Nanobody design against a Desulfovibrio ferrophilus periplasmic protein

The target, the periplasmic component of an ABC-type amino acid transport/signal transduction system: MMKDGQVDLITNFALTKERLEFSHYIMPPYAIQQTVLYVQKGNKDLIRSYPDINKSIIGTVKGAHIFERLHIDPQIQCVEVTQQTQLLEMLKNNRVSAILGIETNLNYQIITEGYSGMFERAAYTPPDAYGVHFAISKHSRHNNLEPQIERELTNLLQEGEVSRVIDNYIRE

The starting nanobody: QVQLQESGGGLVQAGGSLRLSCAASGSDVSNYGMGWYRQAPGKQREFVAISFSEGTYYAGSVKGRFTISRDNAKNTVYLQMNSLEPEDTAVYYCNVLRGYQHYWGQGTQVTVSA

Here is the predicted structure of the unmutated complex.
Amino acid sequence: MMKDGQVDLITNFALTKERLEFSHYIMPPYAIQQTVLYVQKGNKDLIRSYPDINKSIIGTVKGAHIFERLHIDPQIQCVEVTQQTQLLEMLKNNRVSAILGIETNLNYQIITEGYSGMFERAAYTPPDAYGVHFAISKHSRHNNLEPQIERELTNLLQEGEVSRVIDNYIRE
Amino acid sequence: QVQLQESGGGLVQAGGSLRLSCAASGSDVSNYGMGWYRQAPGKQREFVAISFSEGTYYAGSVKGRFTISRDNAKNTVYLQMNSLEPEDTAVYYCNVLRGYQHYWGQGTQVTVSA
Repeated sequence: MMKDGQVDLITNFALTKERLEFSHYIMPPYAIQQTVLYVQKGNKDLIRSYPDINKSIIGTVKGAHIFERLHIDPQIQCVEVTQQTQLLEMLKNNRVSAILGIETNLNYQIITEGYSGMFERAAYTPPDAYGVHFAISKHSRHNNLEPQIERELTNLLQEGEVSRVIDNYIRE
Repeated sequence: QVQLQESGGGLVQAGGSLRLSCAASGSDVSNYGMGWYRQAPGKQREFVAISFSEGTYYAGSVKGRFTISRDNAKNTVYLQMNSLEPEDTAVYYCNVLRGYQHYWGQGTQVTVSA
């Protein structure tokens, strides 16, 4: 879709090296997703710094490439699962000491899946954060409008009118 | 929870320089986006610069003239503004971005005279 120039504006579009080859990313990011380690409520100080991770078993999602330092560290005990929902249940049942994830995603699942009040962030905060952008295909017939679209998106992020502005420029 | 205090605004002649500072309190903001927006009278707030772990980003109108930097030990972001022009006159707002949530300071006035 993006490479064909038929659907030109995508939301929730994380930067990758491959996507940069065919996309113009709209600046600034409209969100910044933080990496976190969650522990059971009351265990905030279980992990106060990176070296403390060696004393814990960490739940991760297979194939999620967040906090690369942790994934390549041979001294860290990880339990990999295929779905993030499994991590919350494992943490609740003390099968892992902490779980690694994206803060907004974990918070949404904690609330919607009935884990409210059971978990909190560890004192140690991983340094990784990831920008989320709108993007325009490099093959788009609307690509010459990129500076104008950036200005309009910047103006409307506070007002919730992003969909309306995008429709106007795409339909021209 | 996150509270932001700007400083460093003022009156400067065109071609001059100013350095803005913004201190964050109430939370560790080291992995949040910290940056600056500005608003001229009668206009909408516009993006100036942001810094987070992936790097720094600037609006086209300020790139090459403004430099954002931060000191995470002090929970503080800075905006060095060089080669100021009258069109840079605005209230400058510190901004923190965590997930989808923006946090705003009260603003500091920058006035650039011809």

The site centres on a target strand at Tyr30–Val36, the stretch from Thr125 to Gly131, and nearby helices. Residues are numbered sequentially along each chain, without an antibody numbering scheme. Every structure and binding outcome here is computed rather than measured. Each candidate is compared with the parent sequence, the best design so far, and all swaps are in the binder.

After Asp28Glu/Phe52Lys/Gly55Tyr, the binder shows a large predicted loss in affinity. No reliable pose emerges. Of the original residues, only Phe52 in CDR2 has steady contacts, with target Pro29, Ile32 and Gly131, and a charged lysine plausibly suits that nonpolar patch poorly.

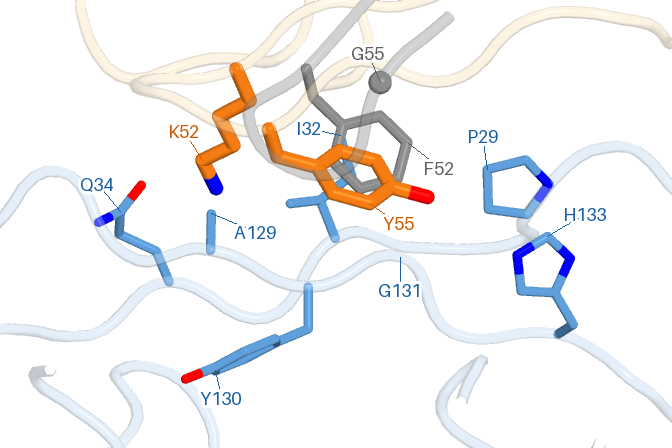
Phe52Lys/Gly55Tyr near target Pro29, Ile32 and Gly131, with old side chains gray, new ones orange and target residues blue. These views use one predicted model apiece and draw its polar contacts as dashes; the description keeps to bonds found in a majority of the models.

With Gly55Tyr/Leu97Met/His102Asn installed, the candidate is predicted to be a superior binder and becomes the parent sequence. In CDR3, Met97 keeps leucine's contacts with target Ala31 and Ile32 and adds Tyr30 and Leu157, perhaps through its longer, flexible chain. Asn102 also reaches target Leu157, while Tyr55 makes no steady contact. The swaps share the credit.

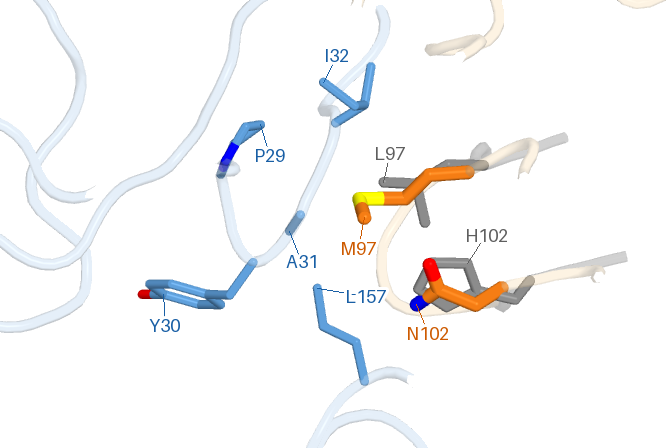
Leu97Met/His102Asn beside target Tyr30, Ala31, Ile32 and Leu157.

In this binder, Asn31Arg/Ser53Val/Tyr57Phe reduces predicted binding. Arg31 in CDR1 adds contacts at target Thr125 and Pro126, Val53 stays against target Ala129, and Phe57 adds target Leu20. Elsewhere, binder Phe52 loses target Tyr130 and binder Arg45 loses target Thr154, which may outweigh those additions.

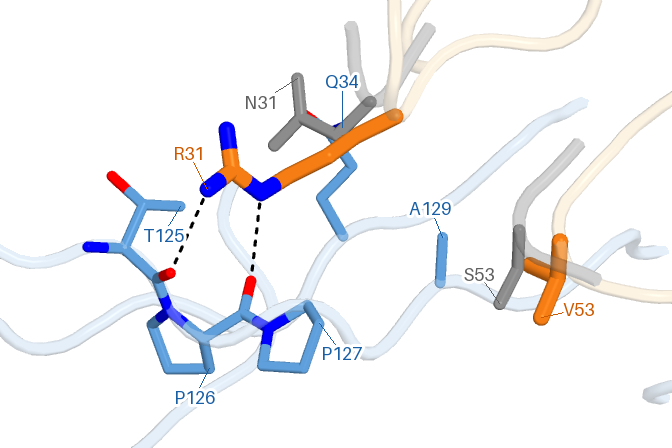
Asn31Arg/Ser53Val with target Gln34, Thr125, Pro126 and Ala129.

In the Phe52Asp/Met97Ile/Tyr100Phe variant, modelled recognition is far poorer. Asp52 hydrogen-bonds to the backbone of target Gly131 but gives up Ile32, and Ile97 keeps only Ile32 of methionine's partners. Phe100 retains tyrosine's contacts, so thinner nonpolar packing at 52 and 97 is the likelier cause.

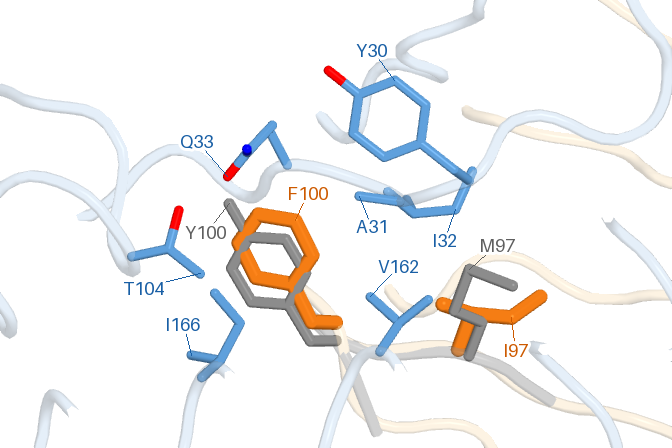
Met97Ile/Tyr100Phe among target Tyr30, Ala31, Ile32 and Ile166.

As a result of Asp28Glu/Tyr32Asn, predicted affinity is gained, and this candidate becomes the parent sequence. Neither CDR1 position does much directly: 28 has no steady partner, and 32 only grazes target Gln34 before and after. The benefit may be indirect, since binder Asn31 gains a hydrogen bond to the backbone of target Thr35, and binder Gly99 a backbone hydrogen bond to target Gln34.

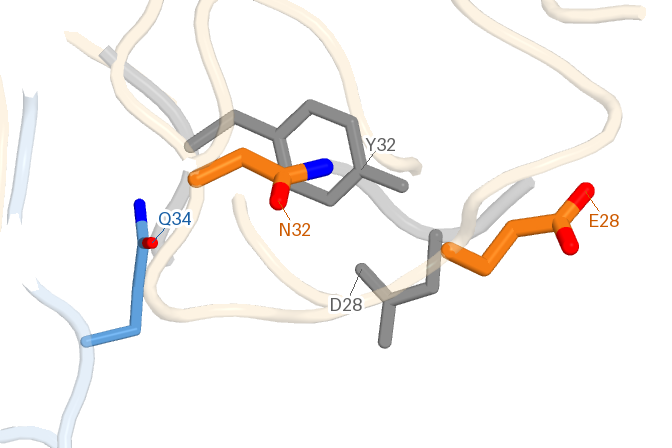
Asp28Glu/Tyr32Asn shown with target Gln34.

Under Ser53Gly/Tyr57Trp, computed binding is worse. Gly53 loses serine's contact with target Asp128 and hardly reaches Ala129, while the larger Trp57 meets the same target residues as tyrosine, Leu15 and Met27. Both newly gained hydrogen bonds disappear.

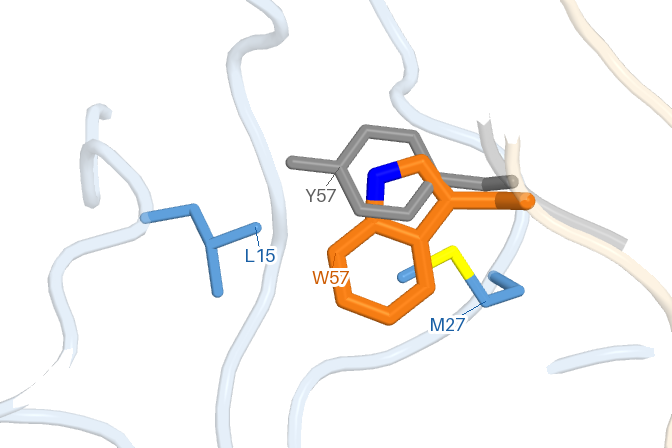
Tyr57Trp beside target Leu15 and Met27.

After Asn32Glu/Gly33Ala/Phe52Leu, the model shows a loss in affinity. Glu32 forms a salt bridge with target Arg121 and Ala33 rests against target Ile32, but Leu52 loses the ring's contact with target Gly131. Binder Asn31 also loses its bonds to target Gln34 and Thr35, which the salt bridge apparently cannot make up for.

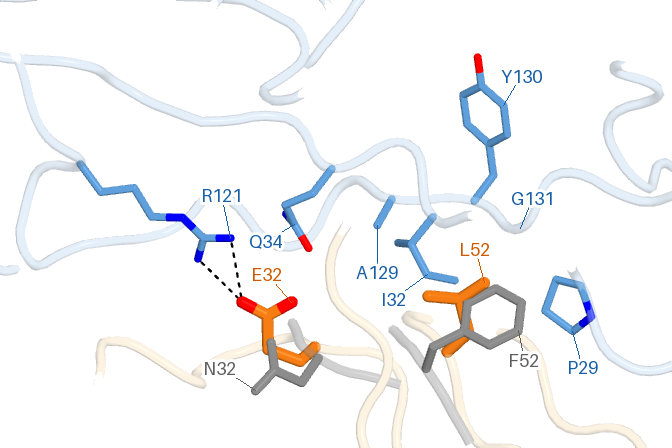
Asn32Glu/Phe52Leu with target Ile32, Arg121, Tyr130 and Gly131.

With Met97Gly/Arg98Thr/Gly99Phe installed, the candidate is expected to be a far inferior binder, and its placement is uncertain. The swaps remove methionine's packing and arginine's salt bridge to target Glu103. They also put a ring where glycine pairs with the backbone of target Ile32. Any of these could unseat CDR3.

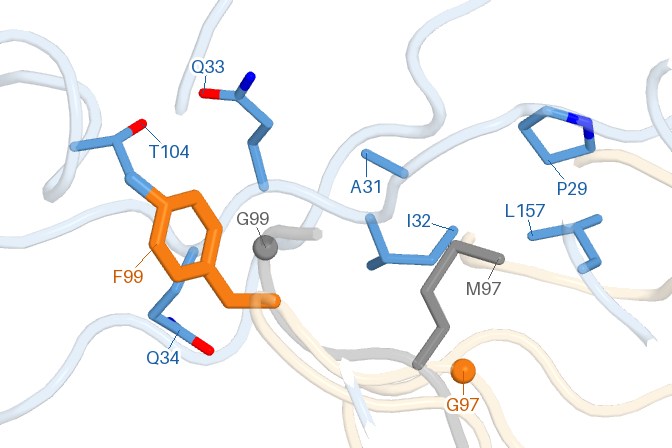
Met97Gly/Gly99Phe along target Ala31, Ile32 and Gln34.

In this binder, Ser30Gly/Arg98Lys weakens predicted binding. Gly30 gives up only a light touch on target Thr125. Lys98 keeps the positive charge yet holds neither target Glu103 nor Gln34, suggesting that arginine's reach and broad guanidinium group matter.

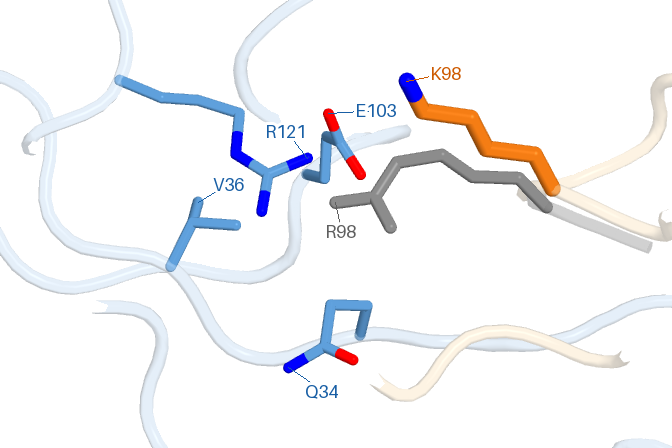
Arg98Lys near target Gln34, Glu103 and Arg121.

In the Glu28Asp/Tyr55Gly/Met97Leu variant, which restores three starting residues, predicted recognition is far poorer. Leu97 keeps methionine's partners and adds target Pro29, Gly55 loses a faint contact with target Ala129, and position 28 remains free. These local changes do not explain the drop, but binder Asn31 loses its hydrogen bonds to target Gln34, Thr35 and Pro126.

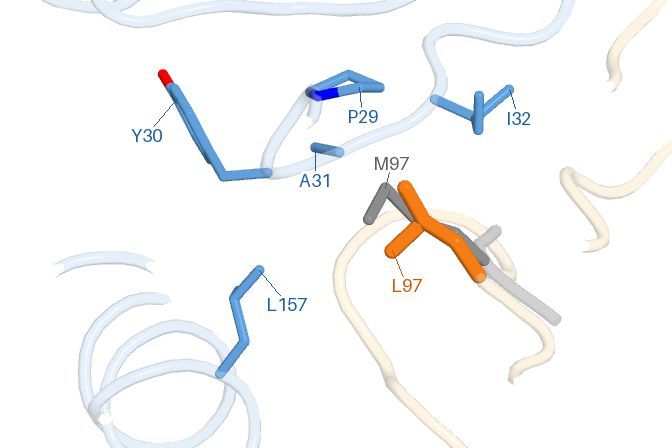
Met97Leu against target Pro29, Tyr30, Ala31 and Ile32.

As a result of Val29Pro/Asn32Asp/Phe52Ile, modelled affinity is lost. Ile52 trades target Gly131 for Ala129, while positions 29 and 32 have little contact before or after. Binder Asn31 lets go of target Gln34 and Thr35 as hydrogen-bond partners, and the salt bridge from binder Arg98 breaks, suggesting that the loops shift.

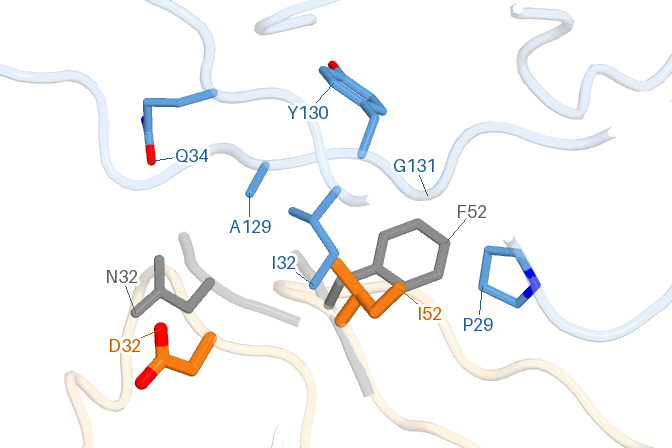
Asn32Asp/Phe52Ile near target Ile32, Ala129, Tyr130 and Gly131.

Under Phe52Pro/Tyr55Trp/Tyr57Lys, binding is predicted to be worse. Pro52 makes no steady contact. Trp55 takes over target Tyr130 and Gly131 but leaves Ile32 unclaimed, and Lys57 keeps target Met27 while losing Leu15. A ring at 55 seems not to compensate for those removed from 52 and 57.

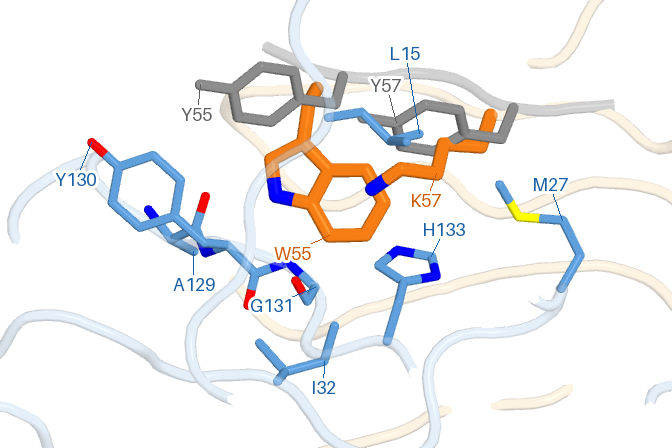
Tyr55Trp/Tyr57Lys with target Leu15, Met27, Tyr130 and Gly131.

After Ser30Phe/Ser53Ala, the binder shows a predicted loss in affinity. Phe30 lies more fully against target Thr125 than serine does, but Ala53, lacking the hydroxyl, keeps target Ala129 and loses Asp128. The hydrogen bonds from binder Asn31 to target Thr35 and from binder Gly99 to target Gln34 also go.

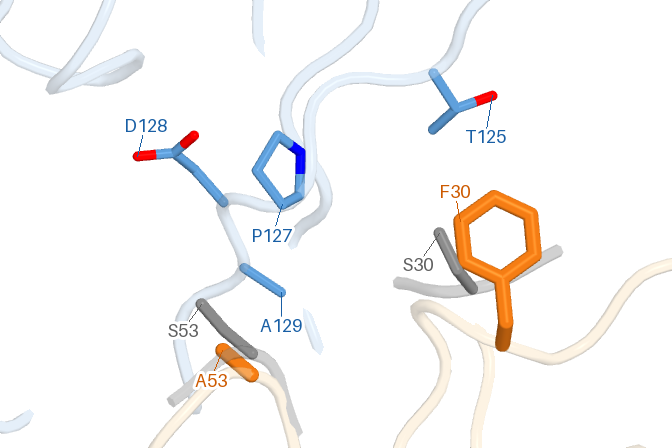
Ser30Phe/Ser53Ala beside target Thr125, Asp128 and Ala129.

With Phe52Ser/Tyr100Gln installed, the candidate is computed to be a far inferior binder. Tyr100 in CDR3 nestles among target Tyr30, Ala31, Thr104, Val162, Ser163 and Ile166, whereas Gln100 only brushes the first two. Ser52 bonds to the backbone of target Ala129 but loses Tyr130 and Gly131. Polar side chains appear to be poor substitutes for these rings.

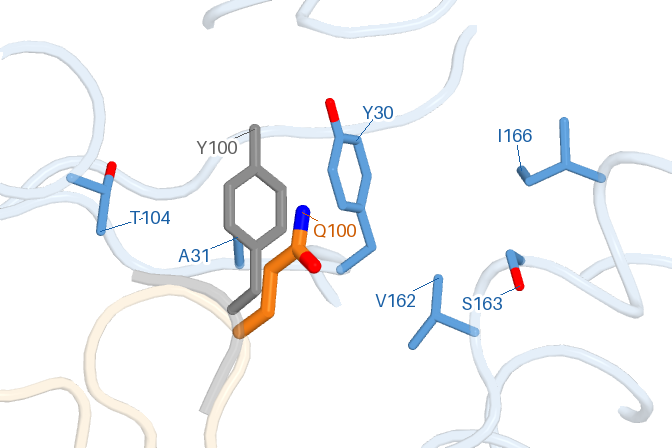
Tyr100Gln among target Tyr30, Ala31, Thr104, Val162 and Ile166.

In this binder, Ser53Arg/Gly99Tyr sharply reduces predicted binding. Arg53 trades target Asp128 for Pro127. Tyr99 keeps the backbone bond to target Ile32 and reaches Glu103 and Thr104, but no longer bonds to Gln34. Binder Asn31 loses its hold on target Gln34 and Thr35, so the added bulk may displace the loops.

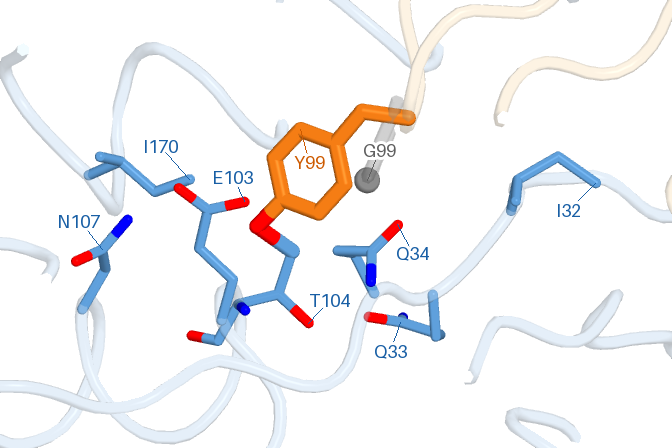
Gly99Tyr near target Ile32, Gln34, Glu103 and Thr104.

In the Phe52Ile/Tyr100Arg variant, modelled recognition is far poorer. Ile52 retains nonpolar contacts, but Arg100 only skims the largely hydrophobic pocket that tyrosine fills. The earlier Ile52 candidate suffers less, which points toward position 100, although the accompanying swaps differ.

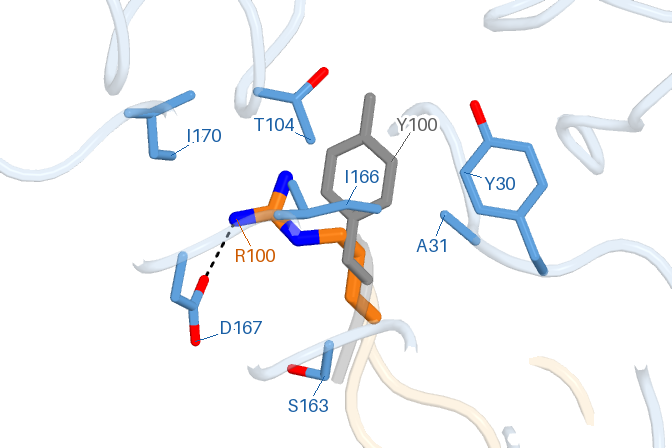
Tyr100Arg with target Tyr30, Ala31, Ser163 and Ile166.

The best design overall carries Asp28Glu/Tyr32Asn/Gly55Tyr/Leu97Met/His102Asn. It has a confidently modelled interface and is predicted to bind far better than the starting nanobody.

Its sequence: QVQLQESGGGLVQAGGSLRLSCAASGSEVSNNGMGWYRQAPGKQREFVAISFSEYTYYAGSVKGRFTISRDNAKNTVYLQMNSLEPEDTAVYYCNVMRGYQNYWGQGTQVTVSA

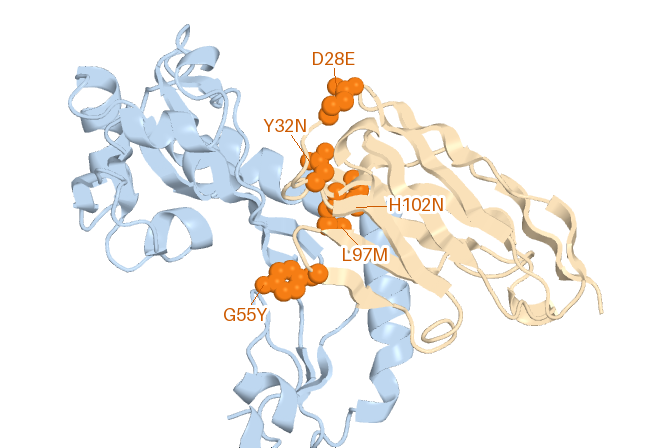
The whole final complex, with the target pale blue, the binder pale orange and side chains that differ from the start as orange spheres.

The predictions favor a binder whose CDR3 lies along the target's Tyr30–Gln34 strand, with flexible, nonpolar Met97 against it, Arg98 paired with target Glu103, a compact Gly99 making backbone bonds, and aromatic Tyr100 in the pocket by target Val162 and Ile166. In CDR2 they favor Phe52 over target Ile32, Tyr130 and Gly131, a small hydroxyl-bearing Ser53, and Tyr57 against target Leu15 and Met27. In CDR1 they favor Asn31 bonded to target Gln34, Thr35 and Pro126, with Glu28 and Asn32 possibly helping indirectly. Binder Asn102 and framework Tyr37, Arg45, Phe47 and Trp104 extend the interface.

The predictions disfavor polar or charged replacements at binder positions 52 and 100, aliphatic ones at 52, bulk at 99, lysine at 98, and new contacts that come at the expense of the hydrogen bonds to the target strand. Because every candidate combines swaps, these preferences are inferred from patterns rather than isolated effects.